The starting design was an antibody Fv set against a uracil-DNA glycosylase-like domain-containing protein. All poses and effects described here came from structure prediction, and real binding may differ.

Target sequence: MLRGFPPVAAADTHTLILGSFPGEASLAATQYYAHPRNQFWRLLGAVLDEPLAELAYDERLRRVLAHGIGVWDVLAACTREGSLDAAIRNASPNDFASLRAHAPKLAKVCFNGKTAGRFAPVIGAAGYATLVLPSSSPANAMLSFDQKLRLWRDILT

Starting design: VH: EVQLVESGGSVVQPGRALRLSCAASGIPISKKVMYWVRQAPGKGLEWLGVIFKGDDATYYADSVKGRFTISRDNSKNTLYLQMNSLRIEDTAVYYCAKFGVGTESGGYALDVWGQGTTVTVSS VL: QSVLTQPRSVSGSPGQSVTISCTGTSSNIGGGYYVSWYQQHPGKAPKFMIYDVSKRPSGVPDRFSGSKSGNTASLIISGLQAEDEADYYCSSSAGGSLSVFGGGTQLTVL

Structure prediction before any mutation:
């Protein structure tokens, strides 16, 4: 049984980005989006105009929080061989009802990829604005970085 | 067009202080991540520190931590480097530079540099 | 000493090609981090030439190109011209909050 990470959020967090579940490199490093080919930190750095990918991980989190942005995943636990979302089995979702306690100013939830995006209707029904983003995973070769970035810029709208 | 112009370099004795300025035009400096980089005579480029936009968080290389302070005055569109307890090894040309990110790949670089200002620390 | 190792000098004749190497470790260049290149003429500020290993900003001639293999990034300058005589620096993350520069390579055009 693999277990995900706690949410990264603060009292002034207004936007949360949810992935599906940490990949193998992320679990090994105990860091969100640790795989060097994952574009998450590059995309978000371009959106925020900051050198996120060049920072130490703790500093990346501080910068993200300074922008009012949080990071989490939709799944708390699963079983899986490899890192692909298609291999996820026995999944347990995170308790999204607790979001009000962690981030009382949260208004918008973005989903990194289609697997996480399947939770958009239930999160939207809870009163949050929702946005499904093209996945930052290296497995997403359908869009160029620039095409993803244009969509990722809507995180700030 | 973005331009950065450093000033304030001079000859000073060890132990003294000096403040460098980096005047920006073509961008509001408050909205940019800015760097200081130096180059000792005959040597390579050495990163010194960075100031982030918004909360003005700063980070420094170990060689200058505790002695150098980066700040900015947004009303003057000017970045500063306060250098205290100067040492002979601080002799260098000092550059300010702007962080930039490419939209095609998200690659980072220091895409705009000033012309530099020379600091000489000698007795 | 720089974590990124560059040859001290390289040379070539006009019209030839040269390669300037930048060797790091699995914690920087080999770890998928960015590599950028800067050109510096004597007495001048560095000029941004290459980002993200191989991309050229507007205004940089296409005779400048870049690549990466394993822990080594390369700047390739084809069709050498006299004005290419300069120092060249690579830069990459050192696996922390700081960018690092290579030690620099002096290119001489003979």
């Amino acid at each position: 049984m693999l277990r995900g990470f706690p949410p990264v959020a603060a009292a002034d967090t207004h936007t949360l980005i949810l992935g599906s579940f940490p990949g193998e490199a992320s679990l090994a490093a105990t860091q969100y989006y640790a795989h060097p080919r994952n574009q998450f930190w590059r995309l978000l750095g371009a959106v925020l105009d900051e050198p996120l990918a060049e920072l130490a991980y703790d500093e990346r989190l501080r910068r993200v929080l300074a922008h009012g942005i949080g990071v989490w995943d939709v799944l708390a636990a699963c079983t899986r061989e490899g890192s692909l979302d298609a291999a996820i089995r026995n999944a347990s979702p995170n308790d999204f009802a607790s979001l009000r306690a962690h981030a009382p100013k949260l208004a918008k939830v973005c989903f990194n990829g289609k697997t996480a995006g399947r939770f958009a209707p239930v999160i939207g029904a809870a009163g949050y604005a929702t946005l499904v983003l093209p996945s930052s995973s290296p497995a997403n070769a359908m869009l160029s970085f620039d095409q993803k970035l244009r969509l990722w810029r809507d995180i700030l709208t | 067009e973005v331009q950065l112009v450093e000033s304030g370099g001079s000859v000073v004795q060890p132990g003294r202080a000096l403040r460098l300025s980096c005047a920006a035009s073509g961008i509001p400096i408050s909205k940019k991540v800015m760097y200081w980089v130096r180059q000792a005579p005959g040597k390579g480029l050495e990163w010194l520190g960075v100031i982030f936009k918004g909360d003005d968080a700063t980070y420094y290389a170990d060689s200058v931590k505790g002695r150098f302070t980066i700040s900015r005055d947004n009303s003057k569109n000017t970045l500063y480097l306060q250098m205290n307890s100067l040492r002979i090894e601080d002799t260098a040309v000092y550059y300010c530079a702007k962080f930039g990110v490419g939209t095609e790949s998200g690659g980072y670089a220091l895409d705009v540099w000033g012309q530099g200002t020379t600091v000489t620390v000698s007795s | 000493q720089s974590v990124l190792t560059q040859p001290r000098s390289v040379s070539g004749s006009p019209g030839q090609s040269v390669t300037i190497s930048c060797t790091g470790t699995s914690s920087n260049i080999g770890g998928g981090y960015y590599v950028s290149w800067y050109q510096q003429h004597p007495g001048k500020a560095p000029k941004f030439m290459i980002y993200d290993v191989s991309k050229r900003p507007s205004g940089v001639p296409d005779r400048f190109s870049g690549s990466k293999s394993g822990n080594t990034a390369s700047l390739i300058i084809s069709g050498l011209q006299a004005e290419d005589e300069a120092d060249y620096y690579c830069s990459s993350s050192a696996g922390g909050s700081l960018s690092v520069f290579g030690g620099g390579t002096q290119l001489t055009v003979l």

Numbering runs sequentially along each chain. Antibody residues are marked heavy or light, and unmarked residues are the target's.

The Fv sat over the target's Asp49–Leu55 stretch and the neighbouring helices. Heavy Val33, Phe52, Phe99 and Tyr108 gathered around Pro51, while heavy Lys32 and Asp55 formed salt bridges with Asp49 and Arg63, respectively. The light chain met Arg42 through CDR-L1 and Glu54 through CDR-L3.

The first candidate was heavy E104D + light K55N + light G95S. Heavy Glu104 had only grazed Phe145 and Asp146, and neither light residue had a steady contact. Predicted affinity was far lower. The model found no reliable pose, and the sparse original contacts did not explain why.

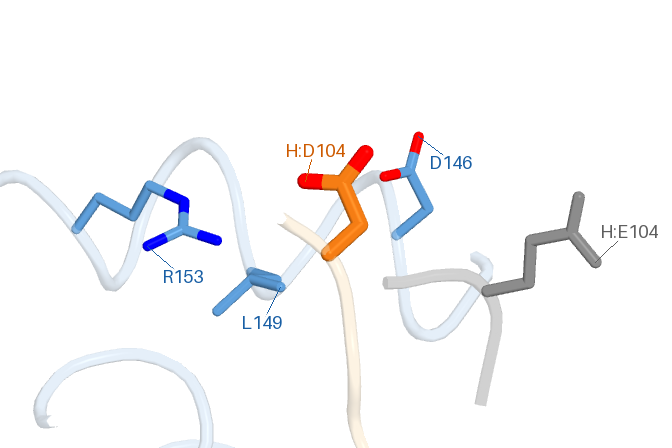
Heavy E104D overlaid on the earlier pose near Asp146, Leu149 and Arg153, with the old side chain gray, the new one orange and target residues blue. Only one of the repeated predictions is pictured each time, with dashes for its possible hydrogen bonds; the description keeps to bonds found in a majority of the models.

Heavy E104L + heavy S105D + light Y33D also changed the rim of the interface. Heavy Glu104 and Ser105 had brushed Phe145, and light Tyr33 had brushed Ala53 and Arg60. This candidate ranked far worse, without a dependable placement. Rearranging charges beside a largely acidic surface may have contributed.

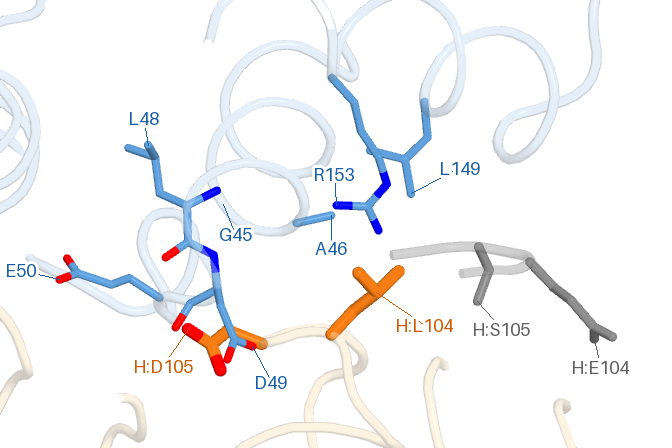
Heavy S105D and E104L overlaid on the earlier pose, with Asp49, Glu50, Leu149 and Arg153.

In heavy V33Y + heavy E104T + light G31I + light G96V, the main contact involved was that of heavy Val33, against Glu50 and Pro51. The other residues had made only glancing contact. Computed binding went down sharply and the pose became uncertain. Tyrosine may have been too large for the valine's place, and replacing glycines could have strained the light loops.

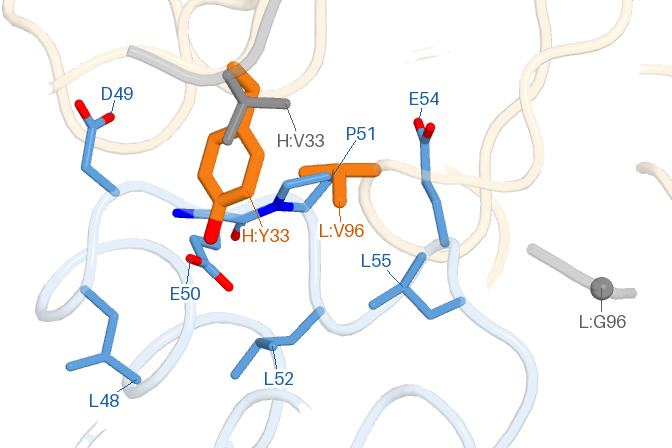
Heavy V33Y and light G96V overlaid on the earlier pose, with Glu50, Pro51, Glu54 and Leu55.

Next came heavy G106V + heavy Y108W + light D52Y. Heavy Tyr108 had lain against Pro51, Ala53 and Glu54 and hydrogen-bonded to the backbone of Leu52 and Ala53. Heavy Gly106 had skimmed Arg42 and Phe145, and light Asp52 had no regular partner. The candidate was far inferior by the score and could not be placed reliably. Tryptophan lacks the tyrosine hydroxyl, a plausible cause, though added bulk elsewhere may also have mattered.

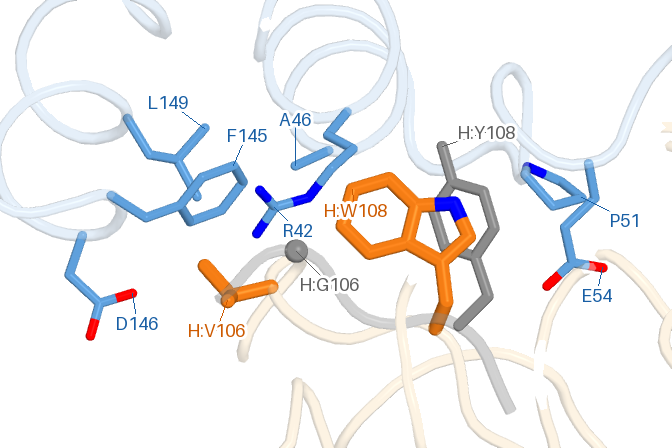
Heavy Y108W and G106V with Arg42, Pro51, Glu54 and Phe145.

Heavy T103E + light S93D introduced acids where heavy Thr103 had rested on Leu149 and light Ser93 on Glu54. It ranked much lower, leaving the starting sequence as the working design. With no trustworthy pose, there were no new contacts to account for the drop.

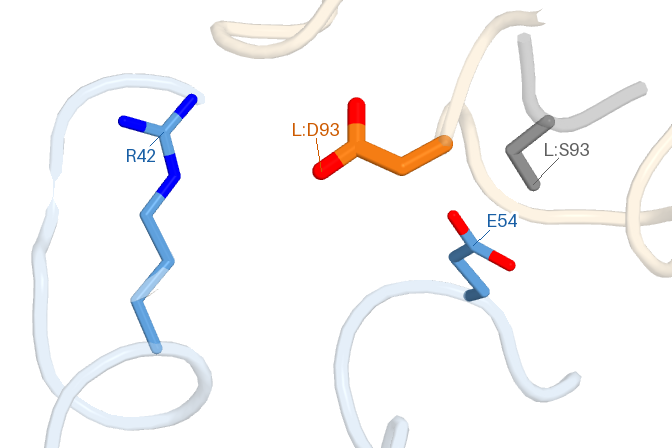
Light S93D overlaid on the earlier pose beside Arg42 and Glu54.

Heavy A109I + light S93E + light G95S again replaced the serine lying against Glu54, along with residues that had no steady contact. Computed binding went up, and this became the working design. Light Glu93 formed a salt bridge with Arg42, light Ser95 grazed Glu54, and light Ser97 gained a backbone-to-backbone hydrogen bond with Glu54. Heavy Ile109 stayed clear of the target. Pairing the arginine's charge was a likely benefit, although no mutation was tested alone.

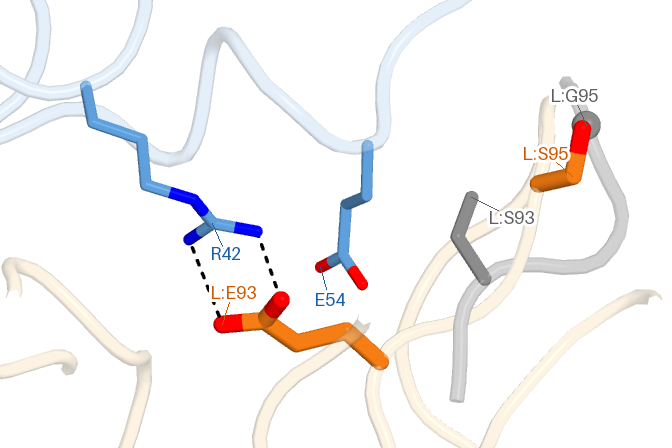
Light S93E and G95S beside Arg42 and Glu54.

Heavy Y59H + heavy Y108V exchanged tyrosines. Heavy Tyr59 had touched and hydrogen-bonded to Glu59, and heavy Tyr108 had held the Pro51–Glu54 segment. Predicted affinity fell steeply. Heavy His59 made no lasting contact, while heavy Val108 still reached Pro51 and Glu54 but lost the hydrogen bonds to the target backbone. A short aliphatic side chain probably could not replace both ring and hydroxyl.

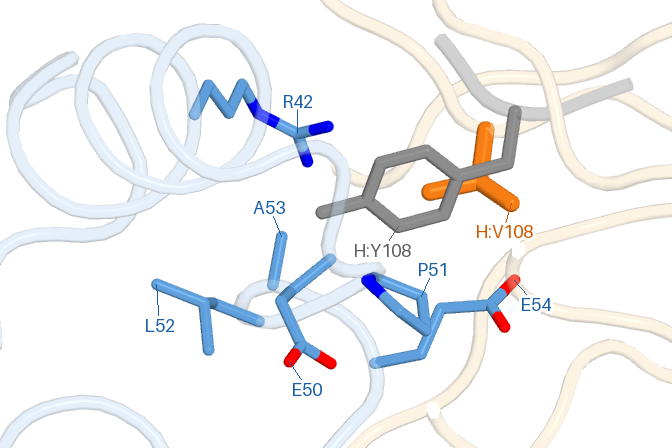
Heavy Y108V with Pro51, Leu52, Ala53 and Glu54.

The candidate heavy F52L + heavy F99Y + light Y33N + light E93S reached into the centre of the site. Heavy Phe52 had covered Glu50, Pro51, Leu55 and Arg63, and heavy Phe99 had covered Asp49 through Pro51. Light Glu93 had paired with Arg42, which light Tyr33 only skimmed. It ranked far worse, and the model settled on no pose. Altering the aromatic cover of Pro51 while removing the salt bridge may have been too disruptive.

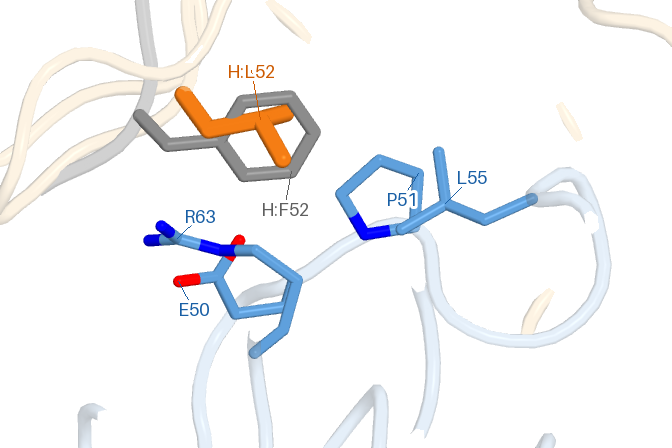
Heavy F52L with Glu50, Pro51, Leu55 and Arg63.

Heavy K53L + heavy T103N + heavy S105Q followed. Heavy Lys53 had hydrogen-bonded to the Leu48 backbone and, through its own backbone, to Arg63, while touching Glu50 and His67. The other residues lay loosely near Phe145. The result was markedly inferior by the score. Heavy Leu53 kept the Arg63 and His67 contacts but lost Leu48 and Glu50, and heavy Asn103 and Gln105 remained peripheral. The lysine's amine, well suited to a backbone carbonyl in acidic surroundings, seemed the main loss.

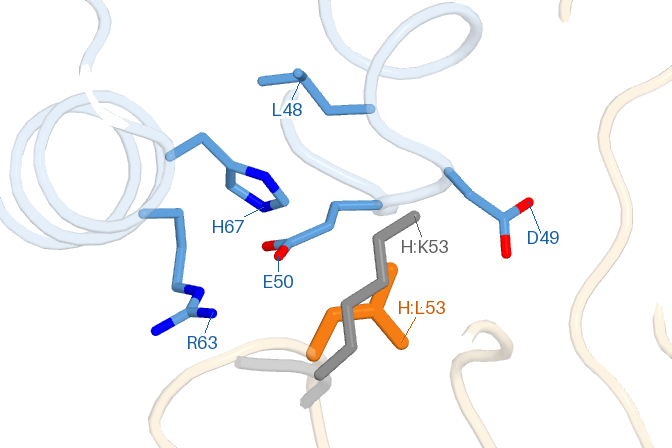
Heavy K53L with Leu48, Glu50, Arg63 and His67.

Heavy K31Q + heavy D55G + heavy Y108D + light Y33W replaced the salt-bridge partner of Arg63, heavy Asp55, as well as heavy Tyr108 on the Pro51–Glu54 segment. Heavy Lys31 and light Tyr33 had been marginal contacts. Computed binding dropped a long way, and no convincing pose emerged. Likely costs were the missing ion pair and an acid placed near Glu54 instead of a ring.

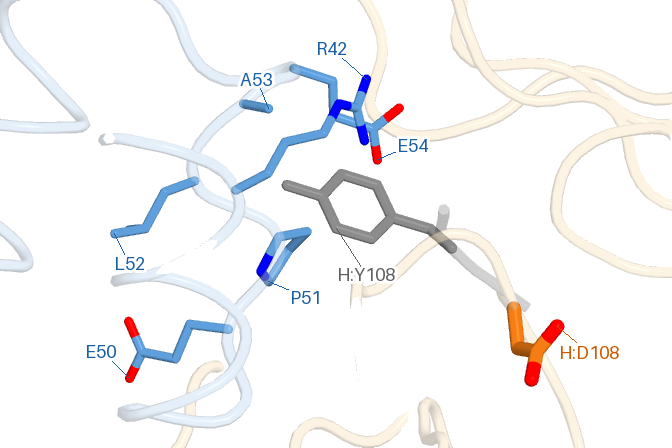
Heavy Y108D overlaid on the earlier pose, with Pro51, Leu52, Ala53 and Glu54.

In heavy Y35F + light Y34P + light A94L, heavy Tyr35 had grazed Pro51 and Glu54, light Tyr34 had leaned on Arg42, and the backbone of light Ala94 had hydrogen-bonded to Glu54. The candidate ranked much lower and had no reliable pose. Proline may have distorted CDR-L1 while withdrawing the ring from Arg42.

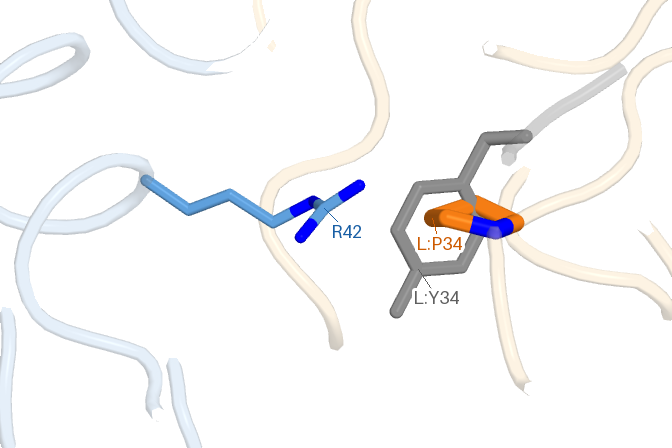
Light Y34P beside Arg42.

Heavy Y59L + heavy T103E changed the tyrosine bonded to Glu59 and a threonine that by now only brushed Phe145 and Asp146. Predicted affinity was higher, and both mutations entered the working design. Heavy Glu103 lay along Leu149 and formed a salt bridge with Arg153, which probably outweighed the lost hydrogen bond, as heavy Leu59 merely grazed Leu55. Heavy T103E had also been in a much lower-ranked candidate, so its value apparently depended on the surrounding sequence.

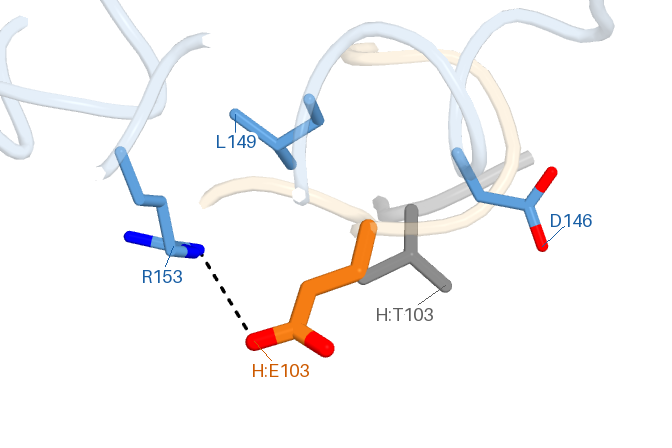
Heavy T103E with Asp146, Leu149 and Arg153.

Heavy G102I + light Y34H + light K55N + light E93D altered the contacts with Arg42, where light Tyr34 had leaned and light Glu93 had paired. Heavy Gly102 had skimmed Phe145, and light Lys55 had no partner. This candidate ranked higher and became the working design. Light His34 both touched and hydrogen-bonded to Arg42. Light Asp93 kept the salt bridge, added a backbone hydrogen bond to Arg42 and touched Glu54. Light Leu98 gained Leu55, light Ser99 lost a hydrogen bond to Glu54, and heavy Ile102 and light Asn55 made no steady contact. A closer polar fit around Arg42 was the likeliest explanation. Aspartate at light position 93 had appeared in a much lower-ranked candidate, again suggesting that context mattered.

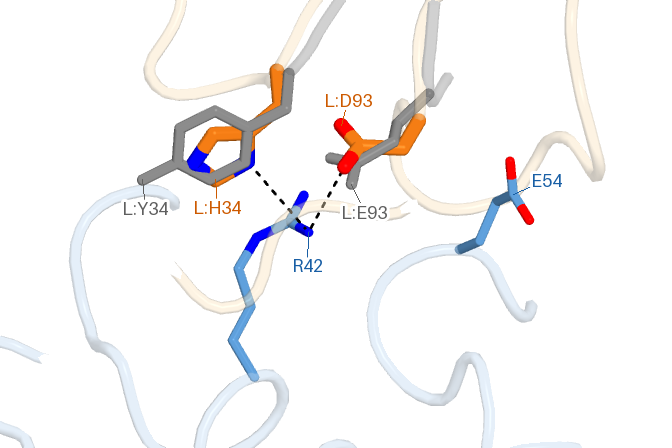
Light E93D and Y34H beside Arg42 and Glu54.

Heavy Y108I + light G96L + light S97I + light L98A revisited heavy Tyr108 and its bonds to the target backbone. Light Gly96 and Ser97 had made backbone hydrogen bonds with Glu54, and light Leu98 had rested on Glu54 and Leu55. Computed binding went down. Heavy Ile108 preserved the packing but not the hydrogen bonds. Light Leu96 kept its bond and added contact with Glu54, whereas light Ile97 and Ala98 disengaged. The losses in either chain could have been responsible.

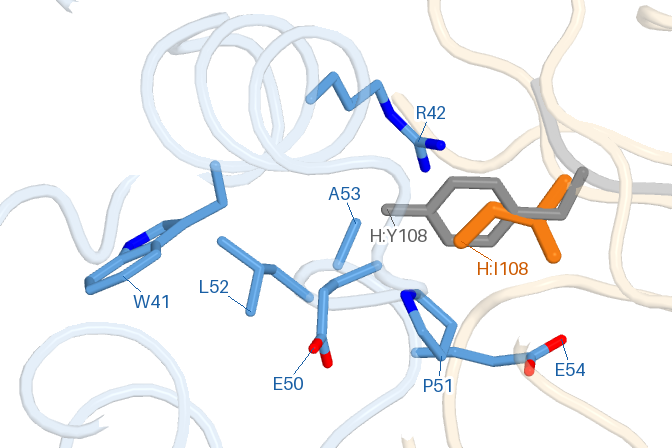
Heavy Y108I with Pro51, Leu52, Ala53 and Glu54.

The best design overall therefore carried heavy Y59L + G102I + T103E + A109I and light Y34H + K55N + S93D + G95S. It ranked far higher than the starting design, with a confidently predicted interface.

Final design: VH: EVQLVESGGSVVQPGRALRLSCAASGIPISKKVMYWVRQAPGKGLEWLGVIFKGDDATLYADSVKGRFTISRDNSKNTLYLQMNSLRIEDTAVYYCAKFGVIEESGGYILDVWGQGTTVTVSS VL: QSVLTQPRSVSGSPGQSVTISCTGTSSNIGGGYHVSWYQQHPGKAPKFMIYDVSNRPSGVPDRFSGSKSGNTASLIISGLQAEDEADYYCSSDASGSLSVFGGGTQLTVL

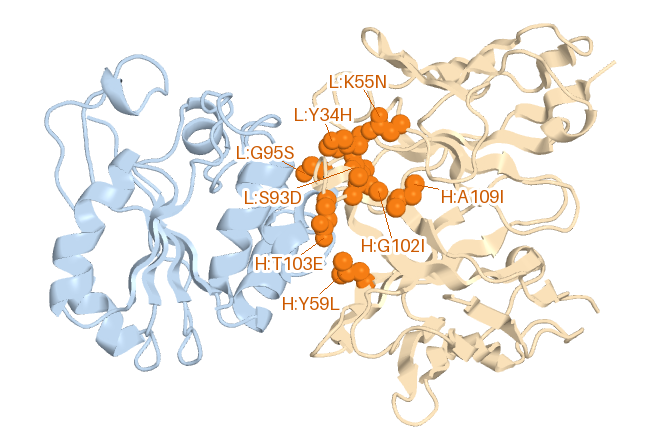
The whole final complex, with the target pale blue, the binder pale orange and side chains that differ from the start as orange spheres.

For this target, the predictions favored a hydrophobic, largely aromatic cover over Pro51, supplied by heavy Val33, Phe52, Phe99 and Tyr108. Tyrosine at heavy position 108 combined packing with hydrogen bonds to the target backbone, and every candidate replacing it ranked lower, though always alongside other mutations. Around this centre, they favored an acid for each contacted arginine: light Asp93 for Arg42, supported by light His34; heavy Asp55 for Arg63; and heavy Glu103 for Arg153. They also favored lysine at heavy position 53 for the Leu48 backbone, and a CDR-L3 offering backbone hydrogen bonds to Glu54, with light Leu98 against Leu55. Heavy position 59 tolerated leucine.

The changes to avoid, judged from combined mutations, were resizing the side chains around Pro51, removing those acids or the lysine, and putting proline at light position 34. Candidates altering heavy positions 104–106 also ranked far lower, so slight contact with the target was no assurance that a position was free to change.